Biochemist: The target is a gamma-glutamylcyclotransferase family protein from Synechococcales, with this sequence: MATSFEQIFVYGSLKSGRSAHHLLAGAQRQSDGWLDGVRMGRFEGYPMLWSGDQAIDGEVYRVDPALMAQLDAYEGVPNDYIRLQRQLRDGRQVWVYMHPSAGL

The starting nanobody, numbered sequentially along its chain, is: QVQLVESGGGLVQAGGSLRLSCAASGSISSINSLGWYRQAPGKQRELVAVIISTGRTGYADSVEGRSTISSDNAKNTVYLQLSSLKPEDTAVYYCNALNRNAENILEATAYWGQGTQVTVSS

In silico complex, binder last:
Amino acid sequence: MATSFEQIFVYGSLKSGRSAHHLLAGAQRQSDGWLDGVRMGRFEGYPMLWSGDQAIDGEVYRVDPALMAQLDAYEGVPNDYIRLQRQLRDGRQVWVYMHPSAGL
Amino acid sequence: QVQLVESGGGLVQAGGSLRLSCAASGSISSINSLGWYRQAPGKQRELVAVIISTGRTGYADSVEGRSTISSDNAKNTVYLQLSSLKPEDTAVYYCNALNRNAENILEATAYWGQGTQVTVSS
């Protein structure tokens, strides 16, 4: 039975060298990627993506279900952020933490 | 249903300030966030600012430092104070409310006002 891994795209405090990166300890970093159809903003001073006409680069990590649950708690899902599945420019399917209005 | 009534738009000189108001009424008990979007001619509607039910706020980078969203929960009214206005801020500004389904967070209903024109002249 294969372990169920997902990929997460990070663009803010979870990035390498940023304040929450330690939450990704043990997760395997994948190739960086580009996410189209977004616009950067701030929520309580932290980066937050909305839907838009810009692109942003970010880091991709392979995560298991337990780590995903920890990240959801850290991101305050669903009140502060929601997690949506998006396709990167290179075709990879990833999870992205975005503003709750995204995907509407 | 939910009704949103915007006010406070108008013509203002570059560098000036304007306060927009949005009063929410109707079936508002399940509204999770209130906010402001804007749409300039030929452009996509874009987020300006949002305030969620806990009082936390978010802003698009284009208005960070030049805008303040606030709420009066007793009146179910949200305000957007815009300052240091630029001609590129010219747009129709729309009030928005979200009712997100707690049992399925990918399901949400968005409510929109009719919009208020803000025109910034140089």

Structural biologist: The complexes are computer models, so every structure and binding outcome here is predicted rather than measured.

Biochemist: The first replacement is I52T, in CDR2, where the binder's Ile52 rests against target Phe43. What is the net effect on binding?

Structural biologist: A predicted net gain, making this variant the running best. Thr52 still meets Phe43, while binder Leu98 loses contact with target Leu104. The contacts don't explain the gain, though a smaller, more polar side chain may suit this spot.

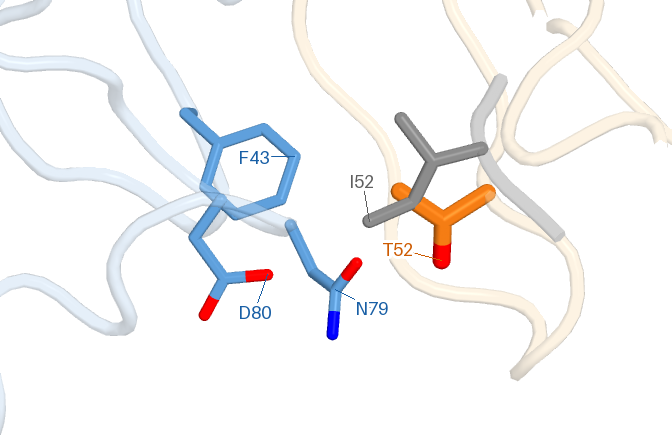
I52T near target Phe43, Asn79 and Asp80, with the old side chain gray, the new one orange and target residues blue. Dashes in these pictures mark polar contacts in a single prediction; the discussion ignores those that don't recur across predictions.

Biochemist: Also in CDR2, Thr57 hydrogen-bonds to target Glu44 through both backbone and side chain. Does T57N help, hurt or make no difference?

Structural biologist: It hurts predicted binding, so threonine stays. Asn57 keeps the backbone bonds but loses the one made by the hydroxyl. Its longer amide side chain is probably less well placed to meet the glutamate.

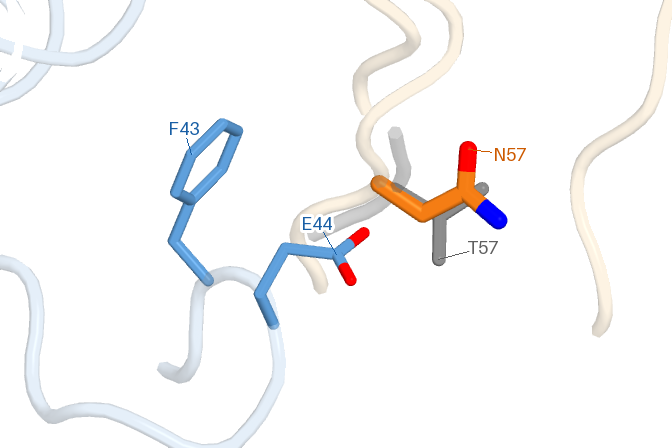
T57N beside target Phe43 and Glu44.

Biochemist: Binder Gly58 only grazes target Arg42 and Phe43. Does G58F give a stronger binder, a weaker one or no change?

Structural biologist: A weaker one in the prediction, and it is dropped. The variant has no reliable docking position from which to read contacts. Gly58 lies between two residues that pair with the target's backbone, so a ring here may hold the chains apart.

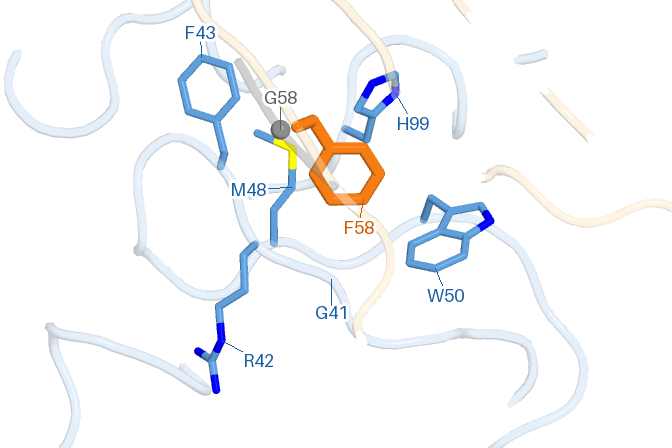
G58F with target Arg42, Phe43, Met48 and Trp50.

Biochemist: The next variant combines Y59S and L98T. In CDR2, Tyr59 bonds backbone to backbone with target Arg42, and in CDR3, Leu98 lies against target Pro100 and Ser101. What is the net effect?

Structural biologist: A net loss in modeled binding, so neither is kept. Ser59 preserves the backbone bond, but Thr98 only brushes target Ser101 and Leu104. Poorer packing at 98 is a plausible cause, although the two effects can't be separated.

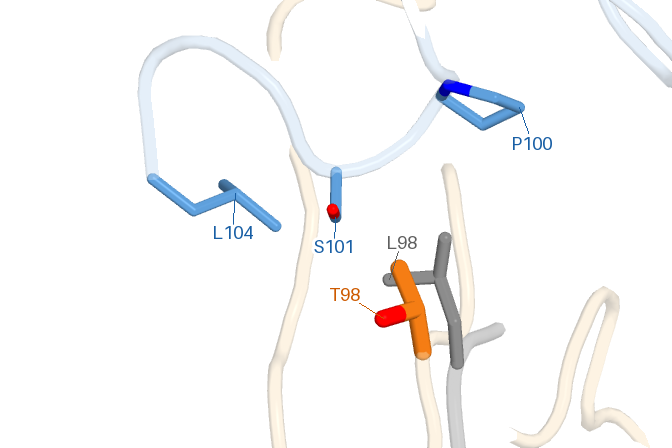
L98T facing target Pro100, Ser101 and Leu104.

Biochemist: How would you rate Y59R alone, at that same backbone link to target Arg42?

Structural biologist: Neutral for predicted binding, and the running best keeps tyrosine. Arg59 makes the same bond. A main-chain interaction needs no particular side chain, which may be why such different residues serve equally well.

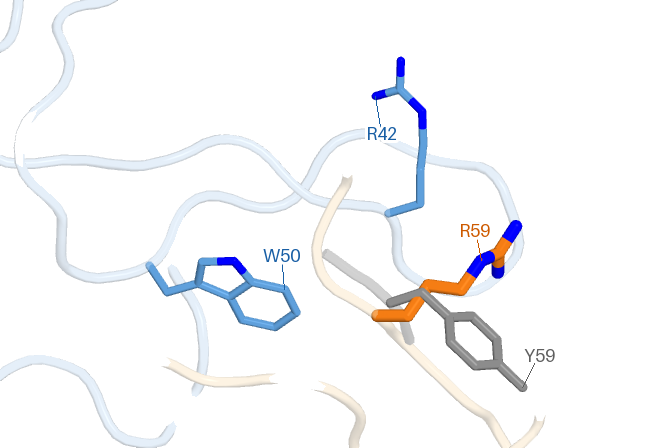
Y59R alongside target Arg42 and Trp50.

Biochemist: In CDR3, Ile105 touches target Pro78, and Ala108 touches target Leu104. With I105P and A108H together, is binding stronger, weaker or unchanged?

Structural biologist: Stronger, by prediction, and both are carried forward. Pro105 makes only glancing contact with Pro78, but His108 hydrogen-bonds to that residue's backbone and sits against target Pro78 and Pro100. Binder Leu106 now reaches Pro78 too, and binder Ala110 picks up Leu104. The histidine may anchor the loop while the proline shapes it, but neither is tested alone.

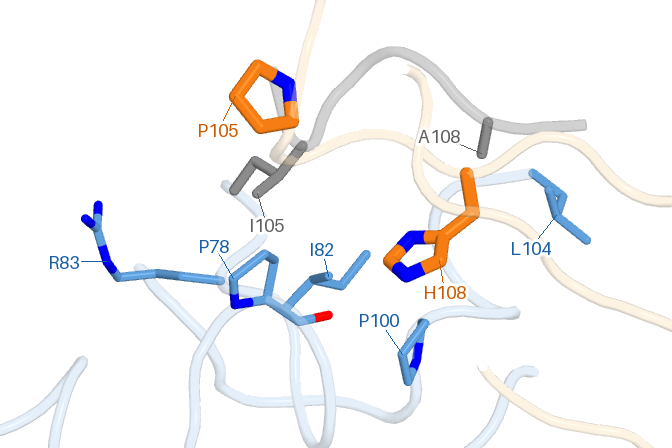
I105P and A108H among target Pro78, Ile82, Pro100 and Leu104.

Biochemist: Binder Arg56 lies along target Phe43 and Glu44 and forms a salt bridge with Asp80, while binder Asn99 has no lasting contact. What is the net result of R56K with N99L?

Structural biologist: A computed gain in binding, so both join the running best. Lys56 retains those interactions and also packs against Asp80, and Leu99 still has no consistent partner. The slimmer lysine tip may fit this acidic patch better, or Leu99 may act indirectly through CDR3.

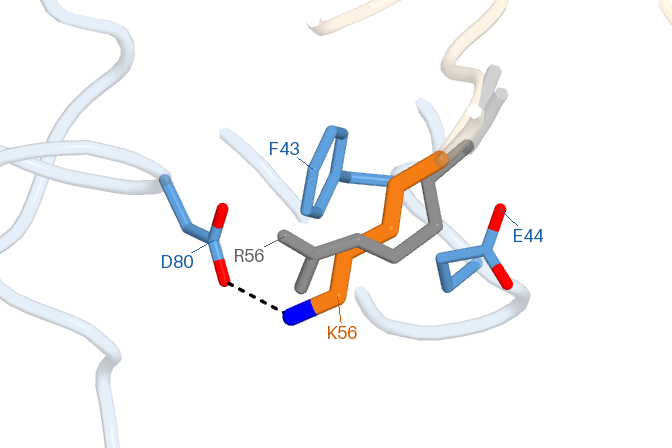
R56K with target Phe43, Glu44 and Asp80.

Biochemist: Binder Gly55 skims target Glu44, and binder Leu98 still rests on target Pro100 and Ser101. Does G55P with L98F help, hurt or do neither?

Structural biologist: It hurts predicted binding badly and is discarded. Pro55 has no stable contact, and Phe98 meets target Ser101 and Leu104 but leaves Pro100. Proline could distort a CDR2 turn that needs glycine's flexibility, or the ring could fit poorly at 98.

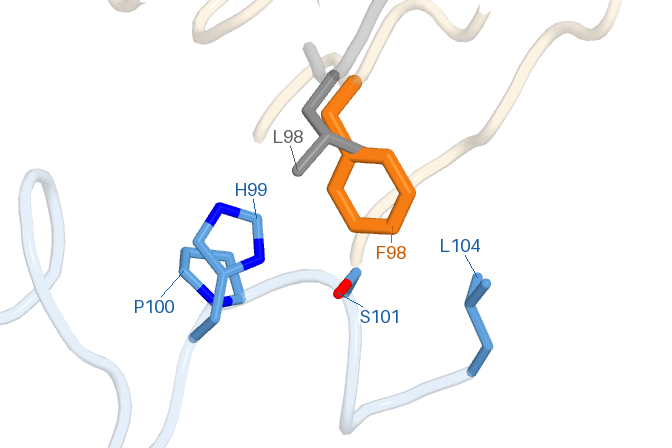
L98F near target His99, Pro100, Ser101 and Leu104.

Biochemist: Now take N32A, T57M and G58D. In CDR1, Asn32 hydrogen-bonds to the backbone of target Asn79. In CDR2, Thr57 bonds to target Glu44, and Gly58 lightly touches target Arg42 and Phe43. Stronger, weaker or no change?

Structural biologist: Much weaker in the prediction, with no dependable bound arrangement, so the running best stands. Alanine and methionine remove hydrogen-bonding groups, and aspartate adds bulk and charge where there may be little room. Any of these could contribute.

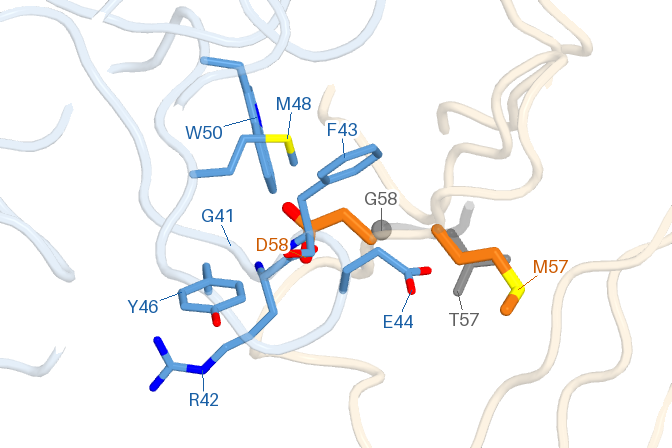
T57M and G58D, overlaid on the earlier design's pose, near target Arg42, Phe43 and Glu44.

Biochemist: N32D with L98G again alters the residue bonded to target Asn79, along with the leucine on target Pro100 and Ser101. What is the net effect?

Structural biologist: A large predicted loss, and neither is retained. Both positions lose steady contact with the target. Aspartate lacks the amide that can donate a hydrogen bond to a backbone carbonyl, and glycine has no side chain to pack, so both may be costly.

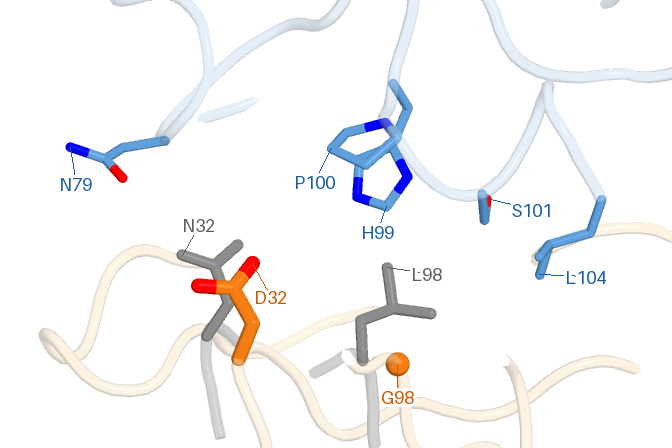
N32D and L98G with target Asn79, Pro100 and Ser101.

Biochemist: Binder Lys56 pairs with target Asp80 and touches Phe43 and Glu44, while binder His108 leans on target Pro100. How do you rate K56A with H108R?

Structural biologist: It hurts greatly in the model, so lysine and histidine remain. The binder can't be placed with confidence. Alanine cannot form the salt bridge, and flexible arginine may be a poor substitute for a compact ring, but their shares of the loss are unknown.

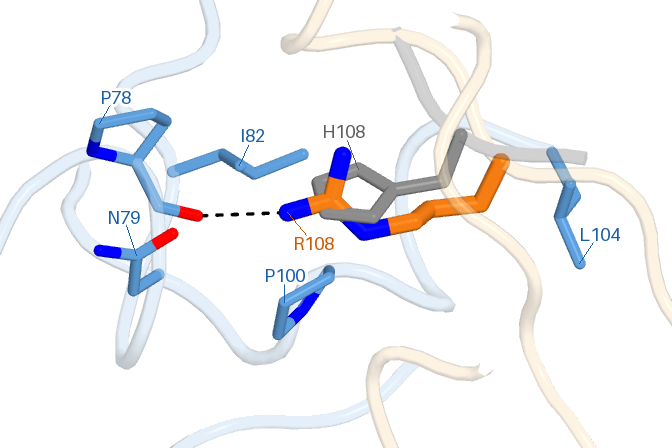
H108R near target Pro78, Ile82 and Pro100.

Biochemist: In CDR3, Leu106 is now just within reach of target Val77, Pro78 and Ile82. Does L106F count as stronger, weaker or unchanged?

Structural biologist: Essentially unchanged in predicted binding, so leucine stays. Phe106 settles against target Val77, Pro78 and Arg83, yet the closer contact brings no evident benefit. This patch may tolerate different hydrophobic shapes without rewarding size.

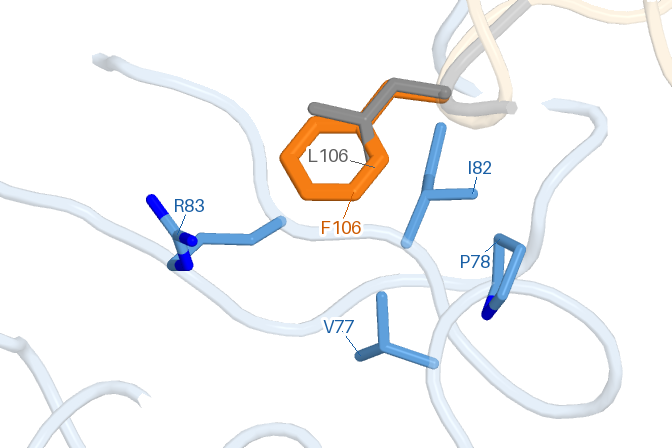
L106F beside target Val77, Pro78, Ile82 and Arg83.

Biochemist: At this stage Arg100, in CDR3, contacts target Pro78 and hydrogen-bonds to Asn79. What does R100V do on balance?

Structural biologist: It gives a net gain in predicted binding and is adopted. Val100 keeps the Pro78 contact and gives up the hydrogen bond. Meanwhile, binder Asn32 gains a bond to the Asn79 side chain, and framework Tyr37 packs against target Ser101. Compact valine may cover the proline while leaving Asn79 free for CDR1.

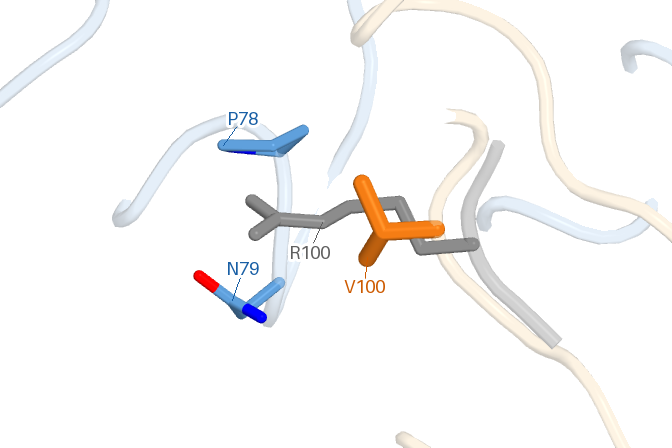
R100V next to target Pro78 and Asn79.

Biochemist: Binder Tyr59 has its backbone bond to target Arg42, whereas Asn101 and Ala102 in CDR3 have no persistent contacts. Are Y59H, N101G and A102S together helpful, harmful or neutral?

Structural biologist: Helpful, the prediction says, and all three enter the running best. His59 keeps the bond and adds packing against Arg42, while Gly101 and Ser102 remain without steady partners. The new packing could explain the gain, but so could a change in how CDR3 bends.

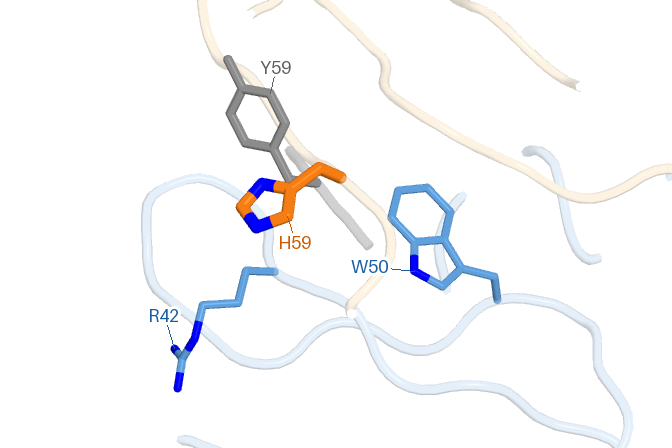
Y59H with target Arg42 and Trp50.

Biochemist: Binder Thr57 now holds target Glu44 through its own backbone alone, and binder Leu106 rests on target Ile82. Is T57K with L106M stronger, weaker or the same?

Structural biologist: About the same in computed binding, so neither is taken up. Lys57 keeps the backbone bonds without forming a salt bridge, and Met106 touches target Val77 as well as Ile82. Threonine may be easier to replace now that its hydroxyl bond is absent, though the two replacements could also offset each other.

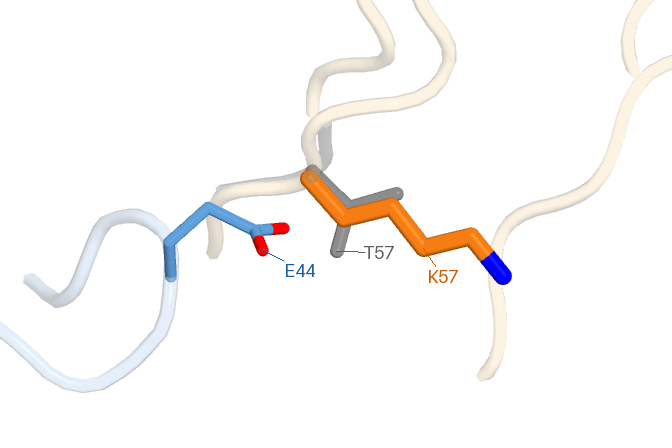
T57K beside target Glu44.

Biochemist: Binder Gly58 still makes faint contact with target Arg42 and Phe43, and binder His59 bonds to and lies against Arg42. What is the net effect of G58Y with H59Q?

Structural biologist: A large loss in predicted binding, with no trustworthy pose, so both are rejected. Glutamine may contribute, but every variant that adds a side chain at 58 fails to dock convincingly, which suggests crowding against the target strand.

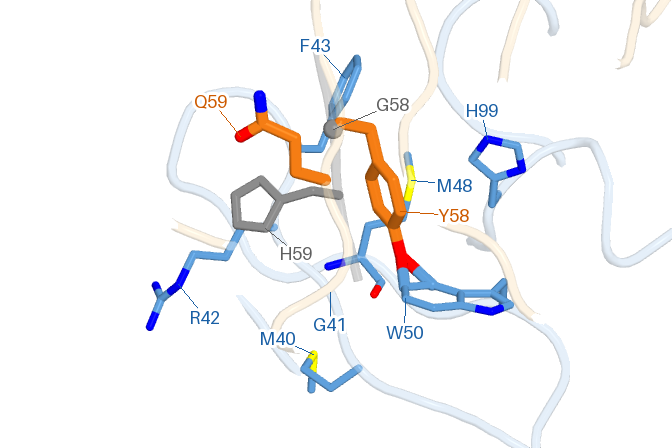
G58Y and H59Q among target Met40, Arg42, Phe43 and Trp50.

Biochemist: Which design comes out best overall?

Structural biologist: The one carrying I52T, R56K, Y59H, N99L, R100V, N101G, A102S, I105P and A108H. It is predicted to bind far better than the starting nanobody, with a confidently modeled interface. Its sequence is: QVQLVESGGGLVQAGGSLRLSCAASGSISSINSLGWYRQAPGKQRELVAVITSTGKTGHADSVEGRSTISSDNAKNTVYLQLSSLKPEDTAVYYCNALLVGSENPLEHTAYWGQGTQVTVSS

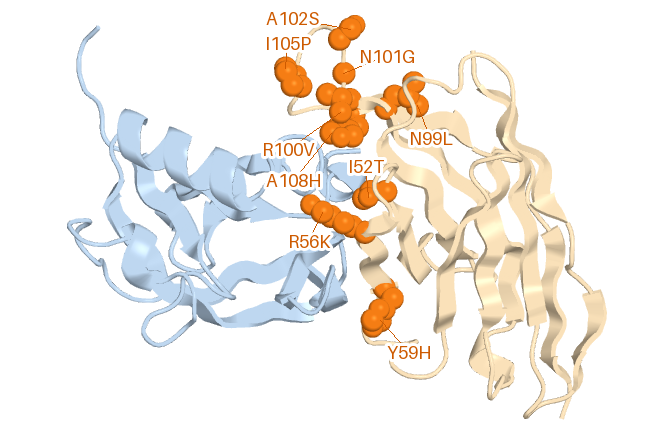
The whole final complex, with the target pale blue, the binder pale orange and side chains that differ from the start as orange spheres.

Biochemist: So what does this target want from a binder?

Structural biologist: The predictions favor close backbone pairing along target Met40, Arg42 and Glu44, supplied by binder positions 61, 59 and 57, with glycine at 58. The side chains at 57 and 59 allow some variation, with threonine and histidine in the best design. Beside them, the models favor a small residue at 52 against target Phe43 and a positive charge at 56 for target Asp80.

Around target Pro78 and Pro100, they favor compact packing from the binder's Leu98, Val100, Pro105 and His108, with latitude among hydrophobic residues at 106. The amide of binder Asn32 engages target Asn79, while binder Tyr37, Leu47 and Val50, never varied, meet target Ser101, Trp50 and His99.

The clearest thing to avoid is bulk or charge at binder position 58. Asparagine at 57 is also disfavored. So are variants that put proline at 55 or give up Asn32, Leu98, His108 or the charge at 56, though that evidence comes only from combined replacements.